User: The target is the DUF1918 domain-containing protein from a Microthrixaceae bacterium.

Target sequence: MASESAPSTFKAHQKVVAAVDLPDVPAGTRGKVMMRTGFSWIRYRVRFDNGVEVPWLDDRHLVAVGEYEAPAEEAGEPTGAGA

Starting nanobody, numbered sequentially along the chain: EVKLVESGGGLVQPGGSLRLSCAASGSTVRDYPVGWYRQTPGKQRDLVADIDPDGKTDYGDSVKGRFTISRDNTKNTVYLQMNSLKPEDTAVYYCYGIFEGFKEYWGQGTQVTVSS

Backbone model:
Amino acid sequence: MASESAPSTFKAHQKVVAAVDLPDVPAGTRGKVMMRTGFSWIRYRVRFDNGVEVPWLDDRHLVAVGEYEAPAEEAGEPTGAGA
Amino acid sequence: EVKLVESGGGLVQPGGSLRLSCAASGSTVRDYPVGWYRQTPGKQRDLVADIDPDGKTDYGDSVKGRFTISRDNTKNTVYLQMNSLKPEDTAVYYCYGIFEGFKEYWGQGTQVTVSS
């Protein structure tokens, strides 16, 4: 199910989703790329819809809005609260 | 509480070498990305190089092959080895890191001047 698109580079102002829990940002929270930095390894500053801004994120922490898979749909027991 | 202190700057002739050090206190460089920016008067700060906890590095095109970033976790210090220095490398070099809670920290800067 994982996408195999080669470079997962996001554009400035592109809408993204937290792919994992970040400080004060649950996985699944939407946000917008504010800034990019780096050369061969691109890092992003993202402002999330809950008002939290997090620098230094990369494609381990972010996915495109249409590519996010919420973990709650796997459930037997409810183990992840947010998403 | 996190502090980044740069050292190793100075005056050097073209073709020379310098090693900058960024000593961290209040946290560990083992777990967080740290790197170097530089700024000349009237220009924006430019990323020079950085290194993350996994050892992944990134370098600006104008410094690739001449500068090397490295980390010594036992000394809690990040280094920038600068070889084959040119007058256009003259700048204030700032240590920069992202620490616990994705919080940004900057050092005070150290001057590097490349002139004959």

All structures and outcomes here are computed predictions, not laboratory measurements.

Is a variant with I to Q at binder position 98 worth synthesizing if my goal is tighter binding?

Model: No, it is predicted to bind worse. I98, in CDR3, rests against the target's P55 and W56, and with glutamine no reliable binding pose emerges. A polar amide probably suits those two rings less well than a hydrocarbon side chain. The starting design remains the parent.

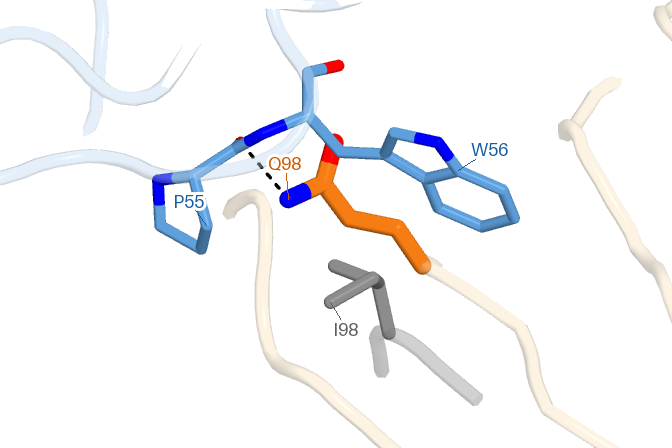
I to Q at position 98 beside target P55 and W56, with the old side chain gray, the new one orange and target residues blue. Only one of the repeated predictions is pictured each time, with dashes for its possible hydrogen bonds; a bond that most other predictions lack is treated as absent in the text.

User: Is predicted binding better after P to V at position 33, K to I at 56 and E to L at 104, or not?

Model: It's worse, and the variant cannot be placed with confidence. In the parent, P33 of CDR1 touches target W56, K56 of CDR2 lies against target W41, and E104 of CDR3 forms a salt bridge with target R45. Leucine cannot make that bridge, but any of the three changes could be responsible.

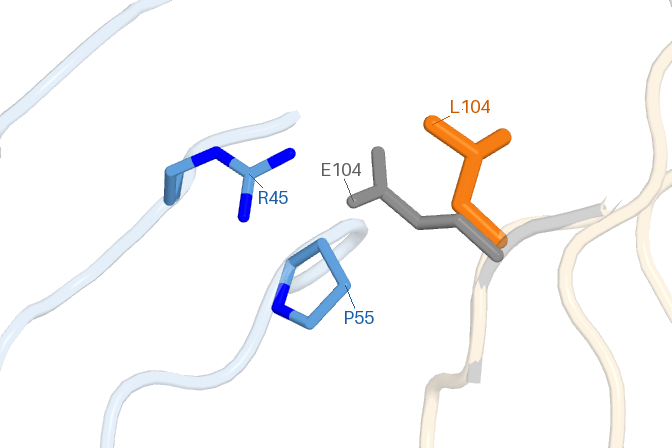
E to L at position 104, overlaid on the parent's pose, with target R45 and P55.

User: Does D to Y at position 58 make this a weaker binder?

Model: Yes, weaker by prediction. D58, in CDR2, hydrogen-bonds to the backbone of the target's F39, S40 and W41 loop and pairs with target R43. Tyrosine leaves the pose uncertain, plausibly because a bulky neutral ring cannot replace a compact carboxylate that accepts several hydrogen bonds.

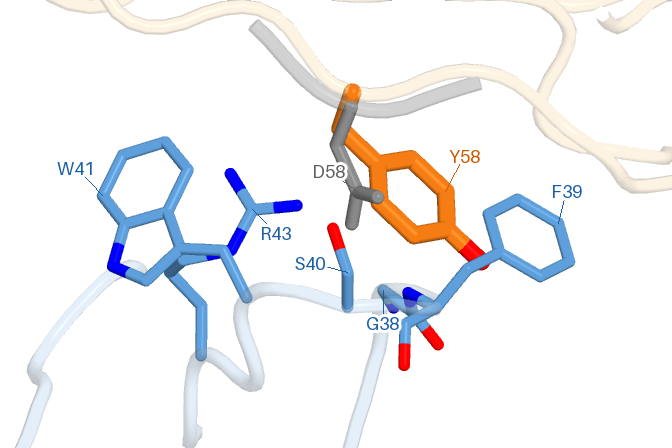
D to Y at position 58, overlaid on the parent's pose, with target G38 through W41 and R43.

User: How does F to Q at position 102 affect the thermodynamic favourability of binding?

Model: It is expected to go down. F102, in CDR3, sits against a hydrophobic patch formed by target L22, P23, V54, P55 and L57. The glutamine variant has no dependable pose, which suggests that a flexible polar side chain covers this patch poorly.

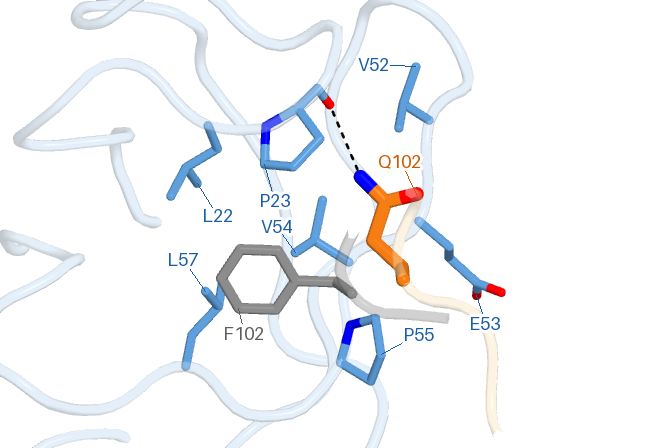
F to Q at position 102, with target residues including L22, P23, V54, P55 and L57.

User: After D to P at position 50, how well does the nanobody bind?

Model: Better than before, the prediction says. D50, in CDR2, has a salt bridge to target R43 and touches target W56. Proline gives up the bridge but contacts both W41 and W56, so a nonpolar ring may suit these tryptophans better than a charge does. Elsewhere, binder F102 reaches target H61, while binder Y37 loses its hydrogen bond to target T37. This variant becomes the parent.

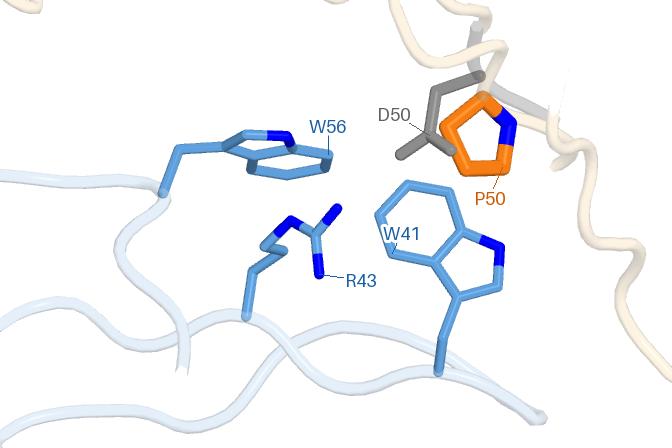
D to P at position 50, with target W41, R43 and W56.

User: For tighter binding, is it worth synthesizing D to G at position 52 with G to H at 101 and F to I at 102?

Model: No, predicted binding is far worse, with no trustworthy pose. In this parent, D52 of CDR2 touches target W41 and pairs with R43, while G101 only grazes target P23. Removing that charge and the F102 ring could both hurt, though their effects cannot be separated here.

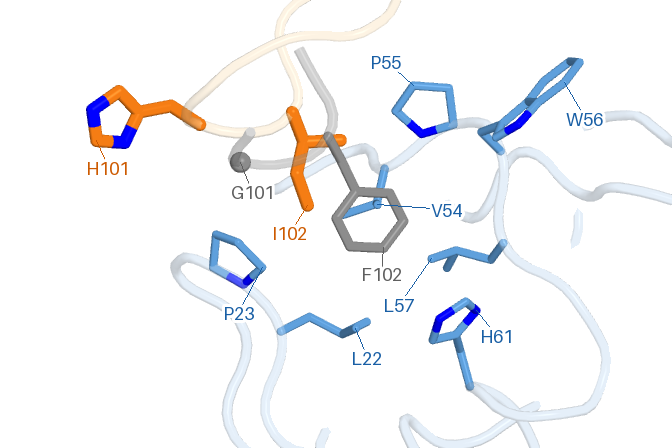
F to I at position 102 and G to H at 101, with target residues including L22, P23, V54 and P55.

User: Is binding better after E to F at position 104 alone?

Model: No, it is modelled as far worse, and the pose becomes unreliable. E104 pairs with target R45 and leans on P55. Phenylalanine could in principle lie against a proline, but it offers the arginine no countercharge, so the salt bridge is probably what matters.

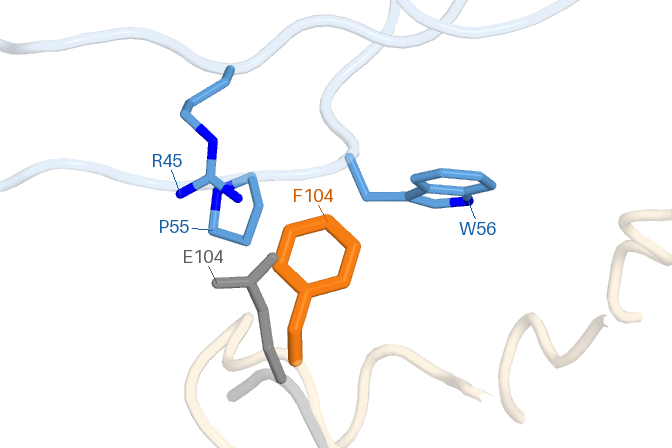
E to F at position 104, overlaid on the parent's pose, with target R45, P55 and W56.

User: Could you tell me whether I to N at position 98 weakens binding?

Model: Yes, it is predicted to. Asparagine keeps the contact with target W56 but loses P55, and binder D58 no longer packs against target W41. Together with the glutamine result, this suggests that position 98 prefers a nonpolar side chain.

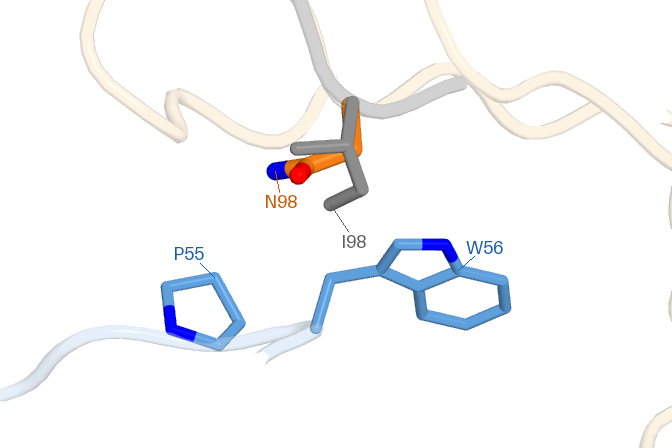
I to N at position 98, with target P55 and W56.

User: What do D to N at position 54, Y to W at 96 and K to R at 103 do to the favourability of binding?

Model: It goes up in the prediction. Position 54 in CDR2 and position 103 in CDR3 have no consistent target contact before or after. At 96, in CDR3, both rings lie against target W56, and tryptophan's larger face may cover it better. No single change can take the credit, however. Although binder E104 loses contact with target P55, all three changes pass into the new parent.

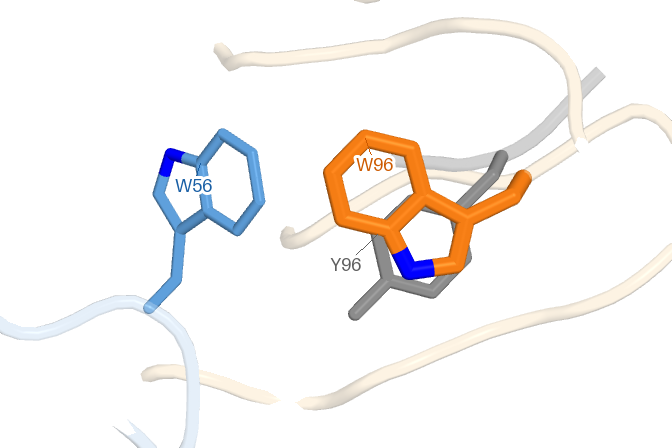
Y to W at position 96, with target W56.

User: How well does it bind after D to N at position 58, G to S at 101 and F to Y at 102?

Model: Probably far less well, and no convincing pose is found. Asparagine removes the charge that D58 presents to the target's F39 to W41 backbone, tyrosine brings a hydroxyl to the hydrophobic patch, and serine adds a side chain near target P23. The changes look conservative, and which one is costly remains unresolved.

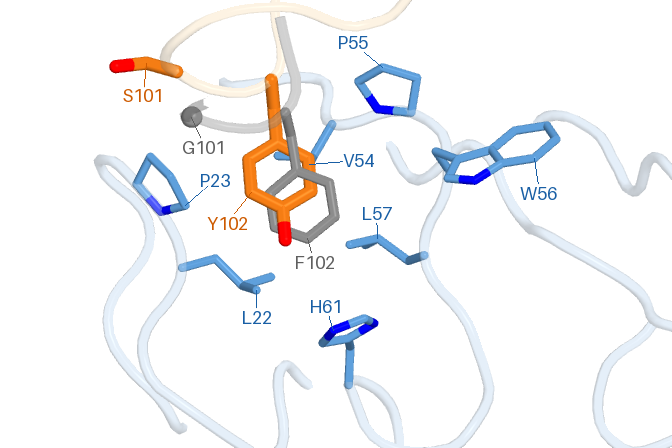
F to Y at position 102 and G to S at 101, with target residues including L22, P23, L57 and H61.

User: Is F to I at position 102, by itself, worth synthesizing for tighter binding?

Model: No, it is expected to bind far worse. Isoleucine still touches target P23 and V54 but loses L22, P55, L57 and H61. Being hydrophobic is apparently not enough, and the patch seems to need the reach and flat face of phenylalanine.

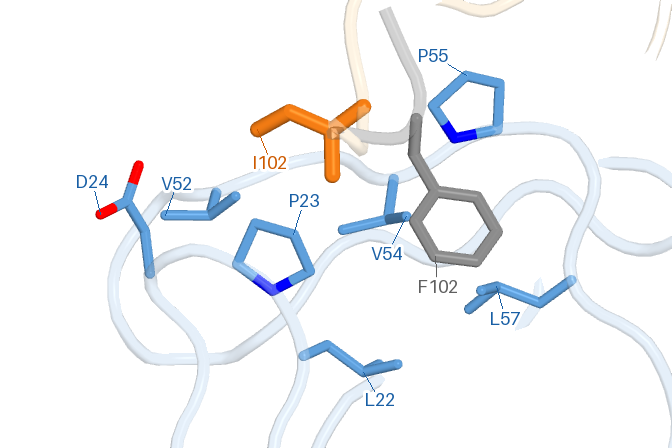
F to I at position 102, with target residues including L22, P23, V54, P55 and L57.

User: Does binding improve with Y to E at position 59, F to G at 102 and E to W at 104, or not?

Model: It is computed to be far worse, with no clear pose. Y59, in CDR2, only brushes target F39. The likelier causes are the missing ring at 102 and the missing partner for target R45, since single changes at both positions also fare poorly.

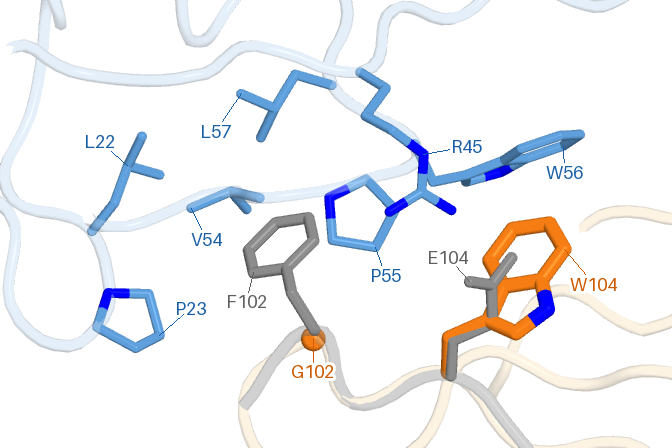
F to G at position 102 and E to W at 104, overlaid on the parent's pose, with target residues including P23, R45 and P55.

User: Do Y to F at position 59, I to V at 98 and F to I at 102 make a weaker binder?

Model: Yes, the prediction is weaker. F59 still just skims target F39, and V98 keeps target P55 and W56, but I102 again reaches only P23 and V54. Binder E104 regains target P55. The drop is smaller than with isoleucine at 102 alone, so the other changes may compensate somewhat, though it is unclear which.

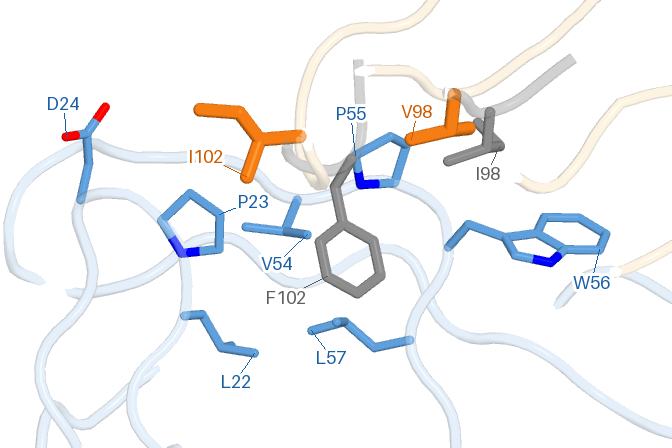
F to I at position 102 and I to V at 98, with target residues including P23, V54, P55 and W56.

User: How is the favourability of binding affected by Y to F at position 59, G to S at 101 and F to E at 102?

Model: It is predicted to fall sharply. F59 keeps its marginal contact with target F39, S101 makes no steady contact, and E102 retains only target P55. A carboxylate on a hydrophobic patch is the most plausible cause, although that change is not isolated.

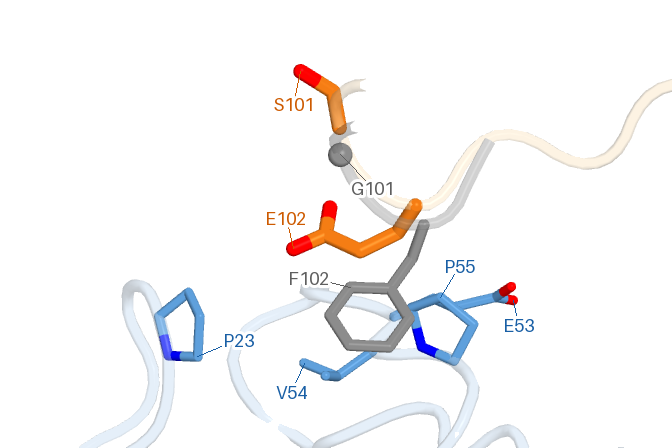
F to E at position 102 and G to S at 101, with the parent overlaid on the variant's pose, beside target P23, E53, V54 and P55.

User: After D to G at position 58, how well does it bind?

Model: Probably much less well. The aspartate's hydrogen bonds to the target's F39, S40 and W41 disappear, and glycine hardly reaches F39. New contacts from binder P50 to target F39 and from binder E104 to target P55 do not make up for this. Since glycine and tyrosine both fare worse, D58 looks like a specific anchor for this loop.

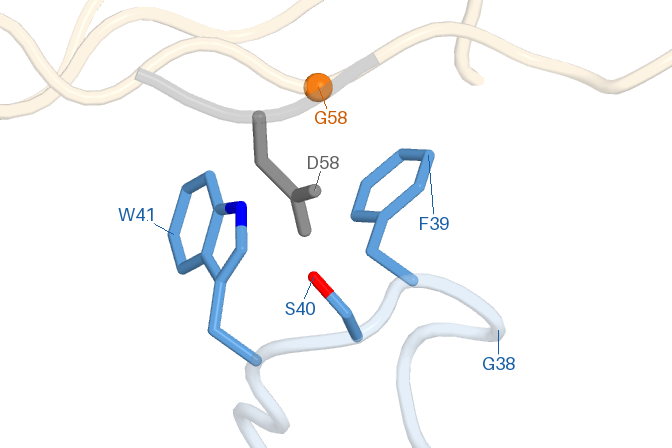
D to G at position 58, with target G38, F39, S40 and W41.

User: If I want tighter binding, should I synthesize Y to W at position 59 with G to S at 101 and F to L at 102?

Model: No, modelled binding is far worse. W59 only grazes target F39 despite its size, while S101 now rests on target P23. Leucine, like isoleucine, holds just P23 and V54, so incomplete coverage of the patch is the likely problem.

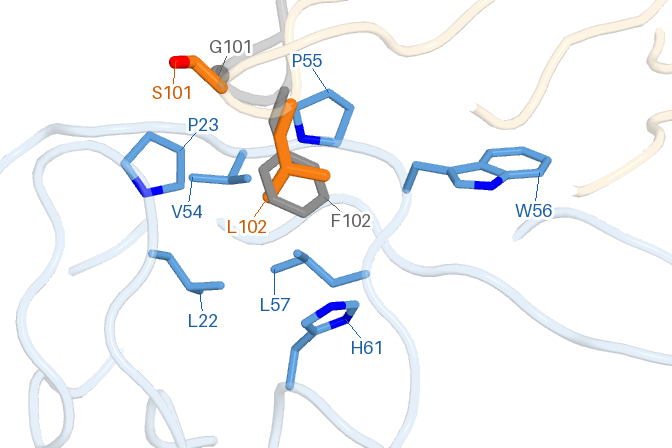
F to L at position 102 and G to S at 101, with target residues including L22, P23, V54 and L57.

User: Is binding better after W to D at position 96?

Model: No, it is predicted to be far worse. The binder's W96 lies against target W56, whereas aspartate has no lasting contact with the target. A short, charged side chain presumably cannot supply the broad surface that tyrosine or tryptophan offers there.

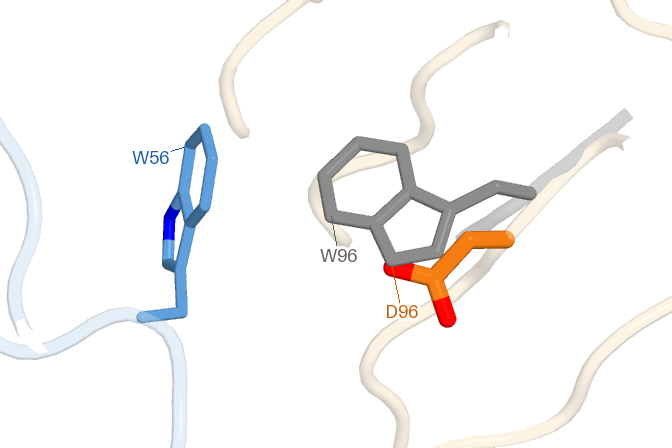
W to D at position 96, with target W56.

User: Does P to Y at position 53 make this a weaker binder?

Model: Not weaker; it is predicted to be stronger, in fact. P53, in CDR2, has no steady target contact, but tyrosine reaches target W56. The neighbouring binder D52 also gains a hydrogen bond to W56 and recovers its salt bridge to target R43. The added ring probably helps enclose the tryptophan, and replacing proline may let the loop settle differently. This change is kept.

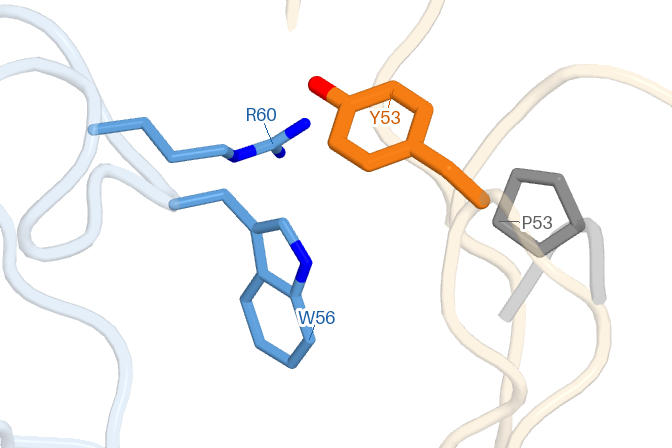
P to Y at position 53, with target W56 and R60.

User: Which design is best overall?

Model: That last variant, which carries D to P at position 50, P to Y at 53, D to N at 54, Y to W at 96 and K to R at 103. It is predicted to bind far better than the starting design, with moderate confidence in its interface.

Final sequence: EVKLVESGGGLVQPGGSLRLSCAASGSTVRDYPVGWYRQTPGKQRDLVAPIDYNGKTDYGDSVKGRFTISRDNTKNTVYLQMNSLKPEDTAVYYCWGIFEGFREYWGQGTQVTVSS

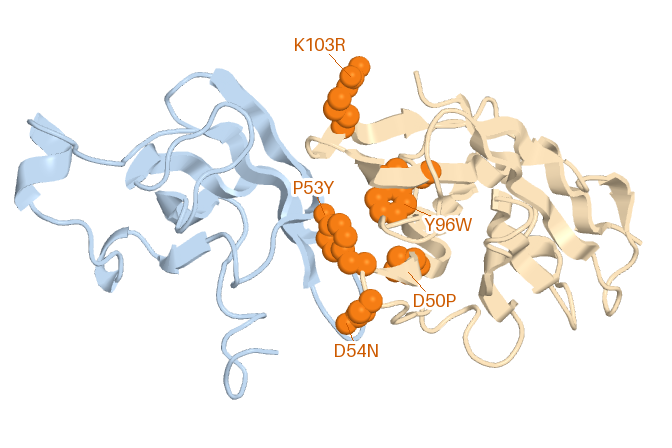
The whole final complex, with the target pale blue, the binder pale orange and side chains that differ from the start as orange spheres.

User: What does this target want from a binder?

Model: The predictions favor surrounding the target's W56, on a strand, with nonpolar and aromatic side chains: binder P33, P50, Y53, W96 and I98. They also favor phenylalanine at binder position 102, spanning target L22, P23, V54, P55, L57 and H61.

Acidic residues are favored at specific sites. Binder D58 holds the backbone of the target's F39 to W41 loop, and E104 pairs with target R45. Binder D52 pairs with target R43, though its contribution is never isolated. Not every salt bridge is needed, since position 50 does better with proline.

The predictions argue against smaller aliphatic or polar residues at 102, polar amides at 98, aspartate at 96, and giving up the carboxylate at 58 or 104.